Researcher: The target is a CopG family transcriptional regulator: MNRKIGIVGIIVAERNKNAPLVNQILSEHAEIILARMGIPQKETDTGFISLFVEGNTDRIGSLTGKLGMIKGVTVKSLLISEKEKK
The starting nanobody, numbered sequentially along its chain, is: EVQLVESGGGQVETGGSLRLSCQASGSLSDLQGVAWFRQRPGKEREFVATIRISDGITTYGSSVKGRFTISRDNAKSTVYLQMNSLKPEDTAVYYCYALSDSGPSWGQGTQVTVSS

The predicted pose of the binder on its target:
Amino acid sequence: MNRKIGIVGIIVAERNKNAPLVNQILSEHAEIILARMGIPQKETDTGFISLFVEGNTDRIGSLTGKLGMIKGVTVKSLLISEKEKK
Amino acid sequence: EVQLVESGGGQVETGGSLRLSCQASGSLSDLQGVAWFRQRPGKEREFVATIRISDGITTYGSSVKGRFTISRDNAKSTVYLQMNSLKPEDTAVYYCYALSDSGPSWGQGTQVTVSS
Repeated sequence: MNRKIGIVGIIVAERNKNAPLVNQILSEHAEIILARMGIPQKETDTGFISLFVEGNTDRIGSLTGKLGMIKGVTVKSLLISEKEKK
Repeated sequence: EVQLVESGGGQVETGGSLRLSCQASGSLSDLQGVAWFRQRPGKEREFVATIRISDGITTYGSSVKGRFTISRDNAKSTVYLQMNSLKPEDTAVYYCYALSDSGPSWGQGTQVTVSS
């Protein structure tokens, strides 16, 4: 089982420019996103998004990989493997 | 908007190599990034590799890291996936994916079959 649970942190520079594409990618991955919190920093046109995620490694990799394509977007994750039951 | 055409798929023996190509309809400089995904039999489409166009930074799925390499040729508007040390579990339809400011685009896919 390649299932993971954890958090994904996203820093969105040039938020007015980048937010639509970031939000589209988040919407595409709604099934692995358990919770979302966003904090804008209007003075620097920057946003911070925190996600609680649960899903297989490939779906989480899709999310972080696609977000990481965007110039000005930084993505970091902290994930724990789910243990298999006996 | 962006049209993507994959090529280079086929049948190869375990341990072999293939190079997939994804040609984009416009300049790669119009894209944020290009990626490869694959769909193995009976499974959901899964992440393989990405390249960010602005600076060339690449990322890889854990099952392919060290064996696959994503690269690009800006002059040909083409992104490649070099697949080495192929295994039967790499058998899948491989899809090219491009992200532009207007959103994502997908290719139609190319079949890769790795025989034991």

Modeller: All structures and binding outcomes here come from computation, not measurement.

Researcher: Does binding survive the binder mutation D101W intact?

Modeller: No, it is predicted to weaken. Asp101, in the binder's CDR3, has no steady target contact, and with tryptophan there the complex cannot be modelled reliably. No lost contact explains this, though the large ring may be hard to accommodate. The starting design remains our template.

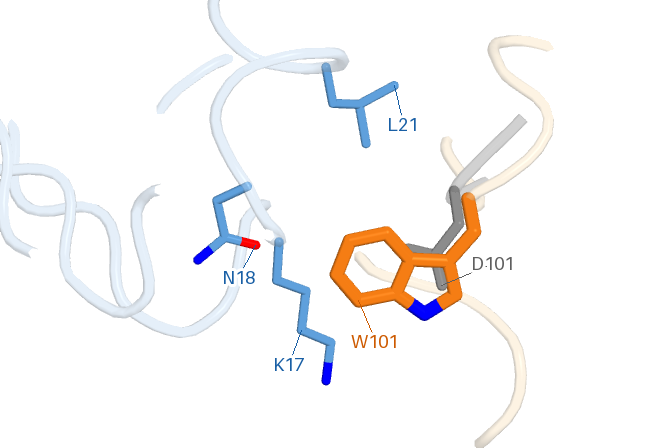
D101W is shown with the old side chain gray, the new one orange, and target Lys17, Asn18 and Leu21 blue. Throughout, dashed lines are the polar contacts of just the one model drawn; the text counts only contacts that most of the models share.

Researcher: Does Q32H with Y97W make the nanobody bind better?

Modeller: No, predicted binding is worse. In the template, CDR1's Gln32 rests on target Ile70 and hydrogen-bonds to the backbone of target Lys71, while CDR3's Tyr97 lies against target Lys66 and Met69. The candidate has no dependable pose, and I cannot blame either mutation alone.

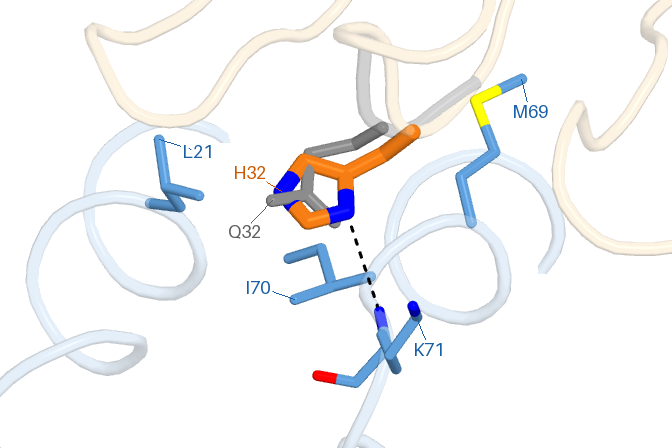
Q32H is shown near target Leu21, Met69, Ile70 and Lys71.

Researcher: Does R52Y leave binding intact?

Modeller: No, it severely impairs modelled binding. Arg52 in CDR2 hydrogen-bonds to the backbone of target Gly68 and leans on target Met69. With tyrosine, no convincing complex emerges. A rigid ring probably cannot reproduce arginine's flexible reach and hydrogen-bond donors.

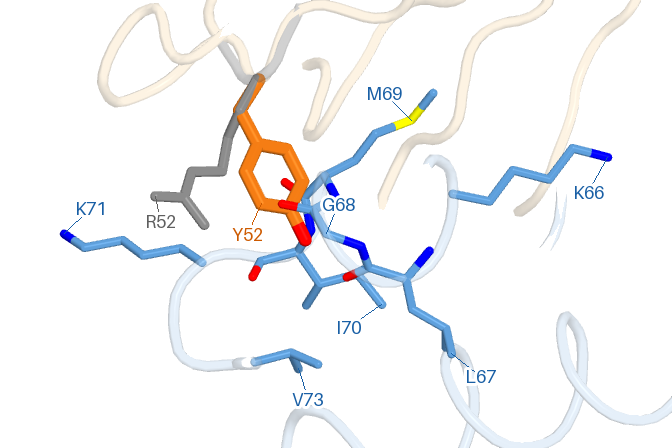
R52Y is laid onto the template's pose, beside target residues including Gly68, Met69 and Val73.

Researcher: Up, down or flat: how does R52I affect binding?

Modeller: Sharply down in the prediction, with the binder's placement uncertain. Isoleucine could offer target Met69 a nonpolar surface, but its side chain cannot hydrogen-bond. Both replacements suggest that arginine's polar tip matters.

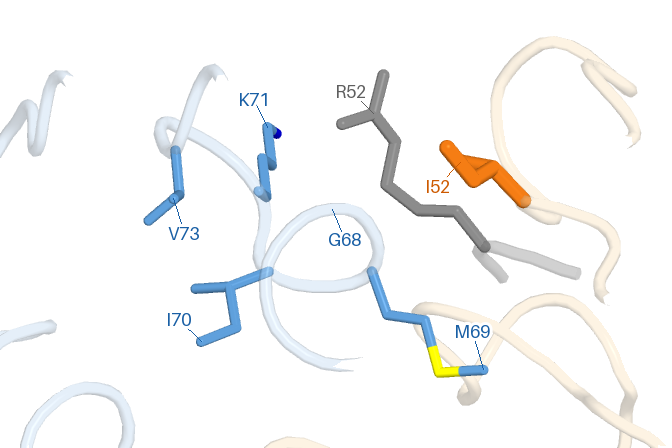
R52I appears with target Gly68, Met69, Ile70, Lys71 and Val73.

Researcher: Would P104Q help or hurt the interaction?

Modeller: Neither, really, as computed. Pro104 in CDR3 only grazes target Gln24 and Glu28, whereas glutamine hydrogen-bonds to target Glu28 and Lys66. Those bonds may merely repay the cost of taking polar groups out of water. The template keeps proline.

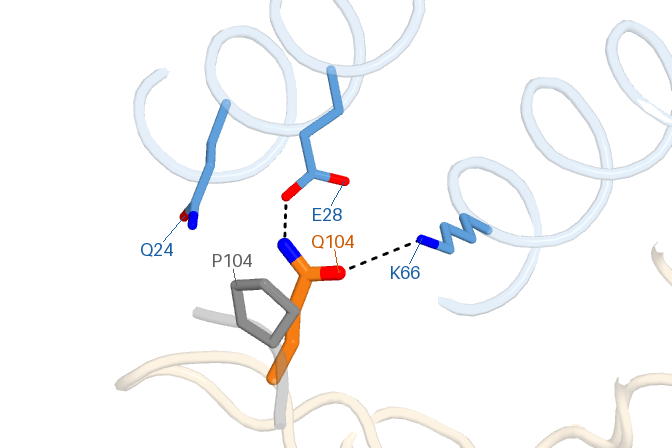
P104Q is drawn with target Gln24, Glu28 and Lys66.

Researcher: How would you describe the impact of Q32T?

Modeller: Strongly negative, by prediction. The binder no longer settles into a clear position. Threonine is polar but short and branched near the backbone, so it may fail to reach target Ile70 and Lys71 as glutamine does.

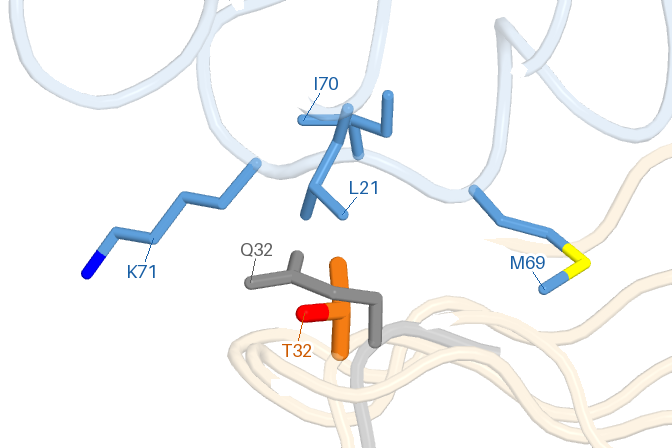
Q32T is shown beside target Leu21, Met69, Ile70 and Lys71.

Researcher: Does binding survive Q32L intact?

Modeller: No, it is expected to weaken greatly, and the pose is unresolved. Leucine is closer to glutamine in size, but its side chain cannot bond to the backbone of target Lys71. Nonpolar bulk alone seems insufficient here.

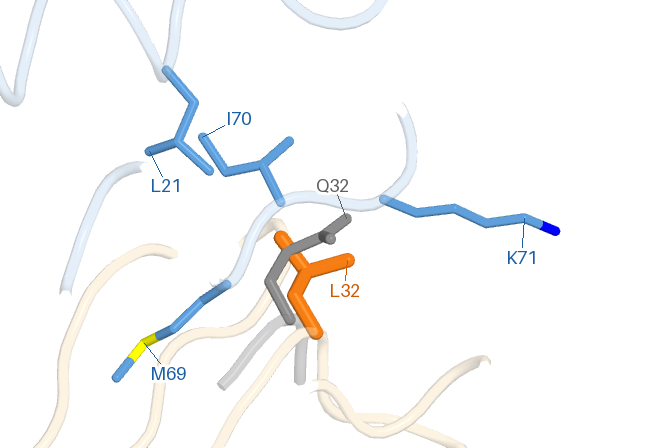
Q32L appears near target Leu21, Met69, Ile70 and Lys71.

Researcher: Does Y97N make the nanobody bind better?

Modeller: No, it is predicted to bind worse, with no trustworthy arrangement of the two chains. Tyrosine spreads a broad ring against target Lys66 and Met69, and small, polar asparagine probably cannot cover that surface.

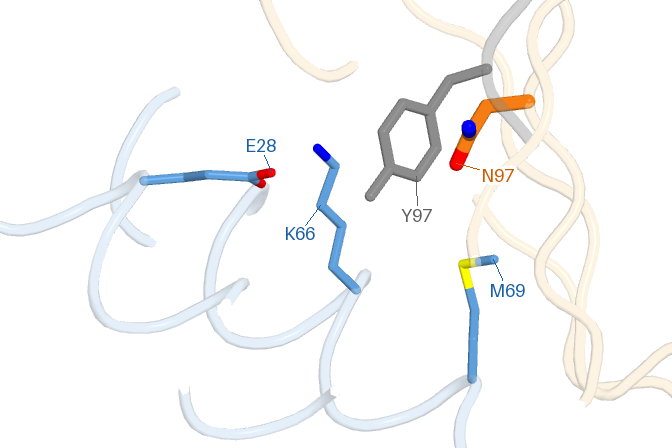
Y97N is drawn with target Glu28, Lys66 and Met69.

Researcher: Does Y97W with L99I leave binding intact?

Modeller: No, computed binding suffers badly. Leu99 in CDR3 sits on a hydrophobic patch of target Leu21, Ile25, Met69 and Ile70, sharing Met69 with binder Tyr97. Enlarging one side chain while moving the other's branch point may spoil their joint fit, but the candidate's pose is too uncertain to tell.

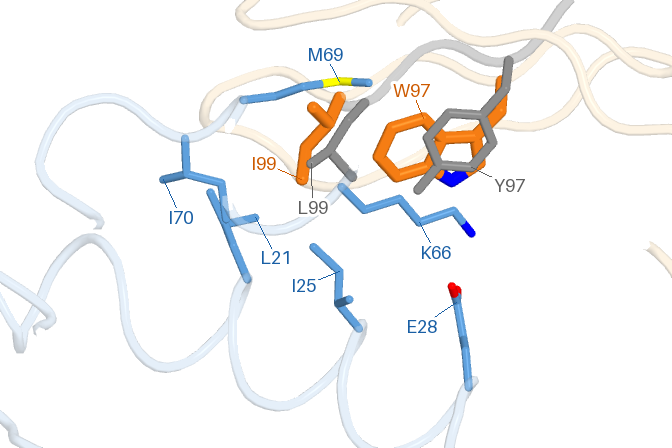
L99I and Y97W are shown with target Leu21, Ile25, Glu28, Lys66, Met69 and Ile70.

Researcher: Up, down or flat for G103L?

Modeller: Far down, as predicted binding goes. Gly103 in CDR3 just brushes target Leu21 and Gln24, and leucine leaves no reliable pose. There may be no room for a side chain, or the loop may need glycine's backbone freedom.

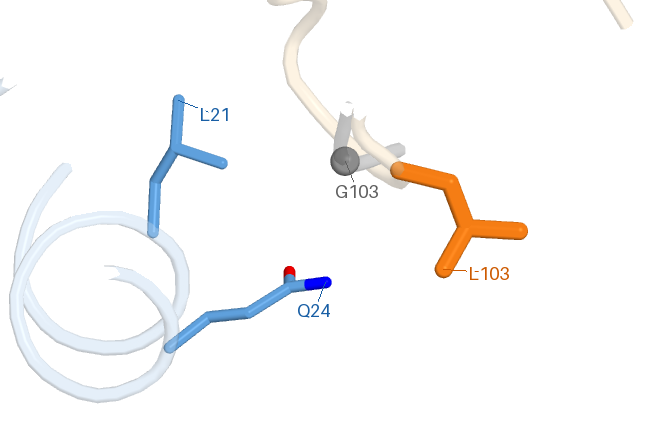
G103L is overlaid on the template's pose beside target Leu21 and Gln24.

Researcher: Would P104F help or hurt?

Modeller: Hurt, and heavily, in the prediction. Proline's faint contacts with target Gln24 and Glu28 give way to an ill-defined complex. Since glutamine is tolerated, I suspect that a bulky hydrophobic ring suits this polar edge poorly.

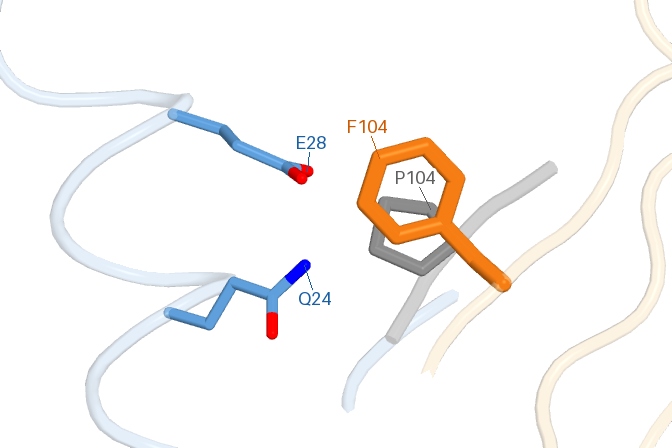
P104F appears with target Gln24 and Glu28.

Researcher: How would you describe the impact of Q32H with T50G?

Modeller: Positive, by prediction, and this candidate becomes the template. Binder His32 keeps the contact with target Ile70 and adds target Leu21, though glutamine's hydrogen bond goes. In CDR2, glycine gives up Thr50's contacts with target Gly65 and Met69, while binder Ala35 now meets that methionine. Removing threonine may let the surfaces settle differently, but neither mutation is tested alone, so the credit belongs to the pair.

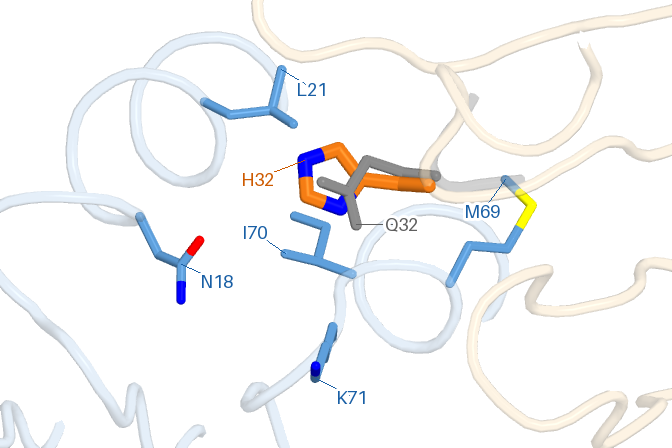
Q32H is shown with target Asn18, Leu21, Met69, Ile70 and Lys71.

Researcher: Does binding survive L99V intact?

Modeller: Yes, and it is predicted to improve greatly. Of leucine's four target partners, valine keeps only Leu21, and binder Tyr97 also loses target Met69. The gains come elsewhere: binder His32 meets target Lys71, binder Gly33 forms a backbone-to-backbone hydrogen bond with target Met69, and binder Arg52 bonds to the backbone of target Ile70. The smaller side chain plausibly lets CDR1 and CDR2 seat more closely. Val99 joins the template.

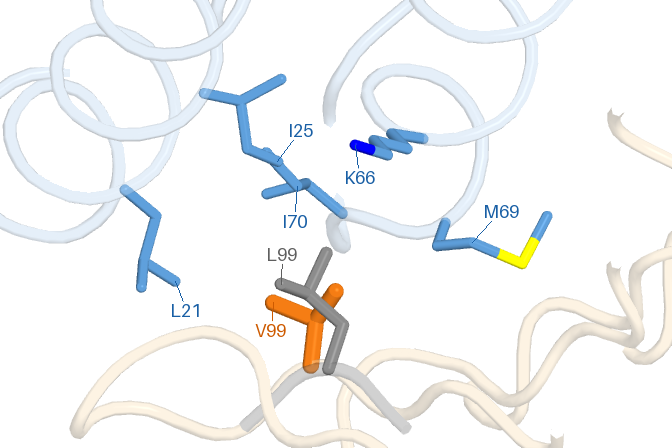
L99V is drawn with target Leu21, Ile25, Lys66, Met69 and Ile70.

Researcher: Does G50E with R52Y make the nanobody bind better?

Modeller: No, modelled binding is far worse, without a credible pose. In the template, binder Gly50 skims target Met69, while binder Arg52 lies on that methionine and bonds to the target backbone at Ile70 and Val73. R52Y is already damaging alone in the starting design, so glutamate's share is unknown.

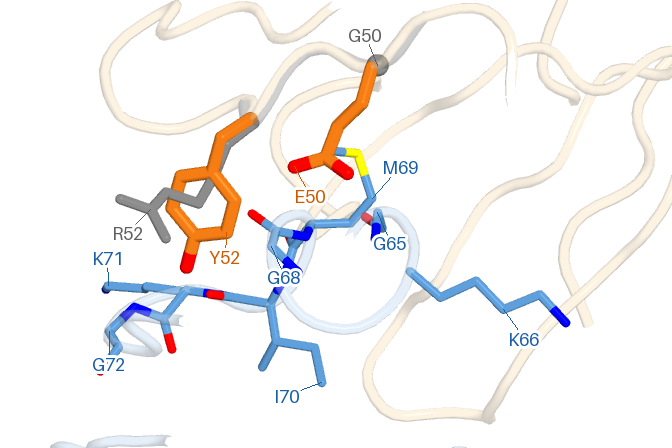
R52Y and G50E are laid onto the template's pose near target residues including Gly65, Met69 and Ile70.

Researcher: Does D101P leave binding intact?

Modeller: No, it greatly impairs predicted binding. Binder Asp101 now lightly touches target Lys17 and Leu21, and proline makes no steady contact. Binder Tyr97 regains target Met69, but the three contacts gained with L99V all disappear. Proline's constrained backbone may reshape CDR3 and unseat the other loops.

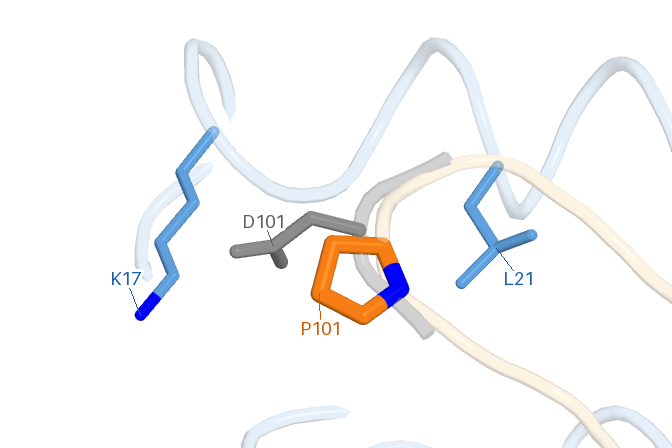
D101P appears beside target Lys17 and Leu21.

Researcher: Up, down or flat for G33E?

Modeller: Steeply down, as computed. Gly33 in CDR1 makes the backbone hydrogen bond to target Met69, and with glutamate the binder cannot be placed with confidence. Such a close approach probably leaves little space for a long, charged side chain.

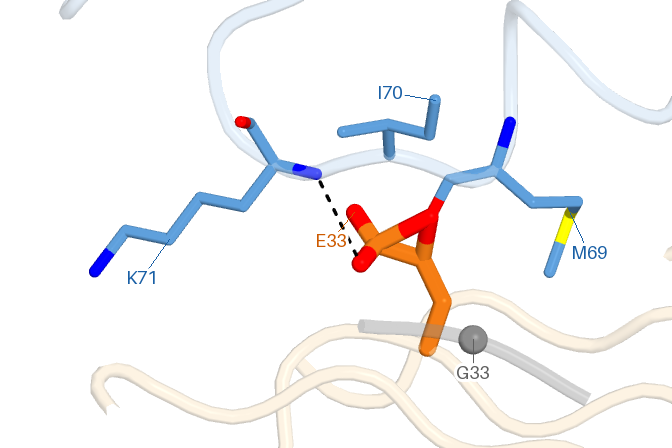
G33E is shown with target Met69, Ile70 and Lys71.

Researcher: Would D101N help or hurt?

Modeller: Neither, in the prediction. Asparagine grazes target Lys17 and Leu21 just as aspartate does. The charge therefore seems dispensable, and the tryptophan and proline results point more toward size and loop shape. The template keeps Asp101.

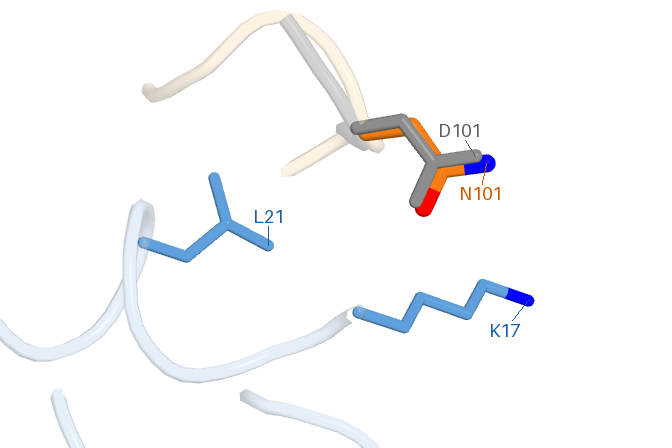
D101N is drawn near target Lys17 and Leu21.

Researcher: How would you describe the impact of Y97W alone?

Modeller: Positive, as modelled, so Trp97 enters the template. Tyrosine here contacts only target Lys66, whereas the larger ring spans target Ile25, Lys66 and Met69. Binder Val99 also gains that methionine as binder Ala35 loses it. Both earlier candidates containing Y97W fare worse than their template, but each has a second mutation and lacks Gly50 and Val99. Valine may leave room for tryptophan, although no comparison isolates that.

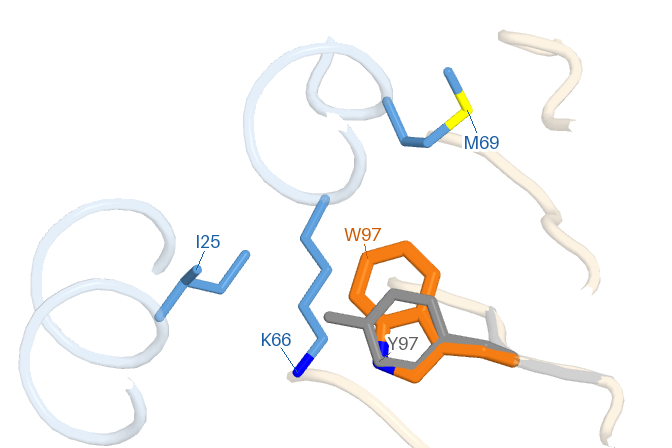
Y97W appears with target Ile25, Lys66 and Met69.

Researcher: Does binding survive S100E intact?

Modeller: Yes, predicted binding is about the same. Serine and glutamate at this CDR3 position both make only glancing contact with target Leu21. Binder Pro104 loses its contact with target Gln24 at no evident cost. The template keeps Ser100.

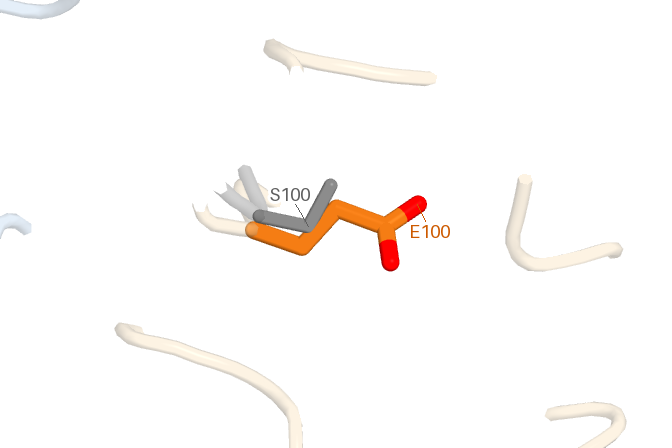
S100E is shown with no target residue close enough to draw.

Researcher: Which design comes out best overall?

Modeller: The one carrying Q32H, T50G, Y97W and L99V. It has a confidently modelled interface and is predicted to bind far better than the start. Its sequence is: EVQLVESGGGQVETGGSLRLSCQASGSLSDLHGVAWFRQRPGKEREFVAGIRISDGITTYGSSVKGRFTISRDNAKSTVYLQMNSLKPEDTAVYYCWAVSDSGPSWGQGTQVTVSS

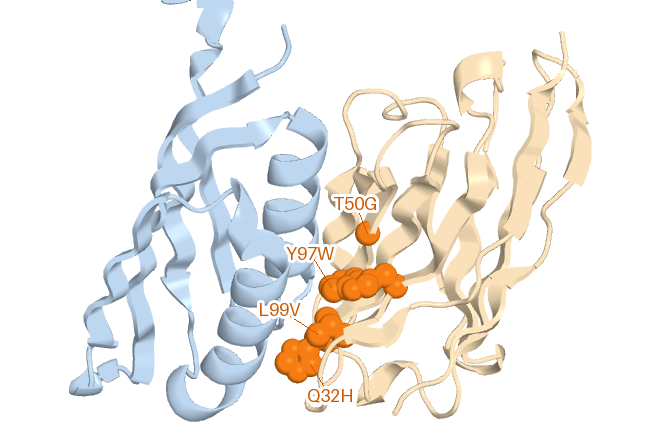
The whole final complex shows the target pale blue and the binder pale orange, with side chains that differ from the start as orange spheres.

Researcher: What does this target want from a binder?

Modeller: The predictions favor hydrogen bonds to the target backbone from Gly68 to Val73, where a helix runs into a loop. In the final design, binder Arg52 bonds to target Gly68, Ile70 and Val73, binder Gly33 to target Met69, and binder His32 to target Lys71. That suggests a long donor at binder position 52, glycine at 33, and a side chain at 32 that can both pack and hydrogen-bond, with histidine favored alongside Gly50.

They also favor a large aromatic at binder position 97 and a compact hydrophobe at 99, together covering target Leu21, Ile25, Lys66 and Met69. Overall fit appears to matter more than any one residue's contacts.

The framework contributes too, though these positions are untested. Binder Phe37 rests on target Ser62 and Lys66, binder Phe47 on target Gly65, and binder Glu44 forms a salt bridge with target Arg59. Binder Glu46 sits close to the like-charged target Asp58.

On the binder, the polar replacements tried at 100, 101 and 104 bring no predicted gain. The predictions argue against tyrosine or isoleucine at 52, threonine or leucine at 32, glutamate at 33, asparagine at 97, proline at 101, and bulky hydrophobic side chains at 101, 103 or 104.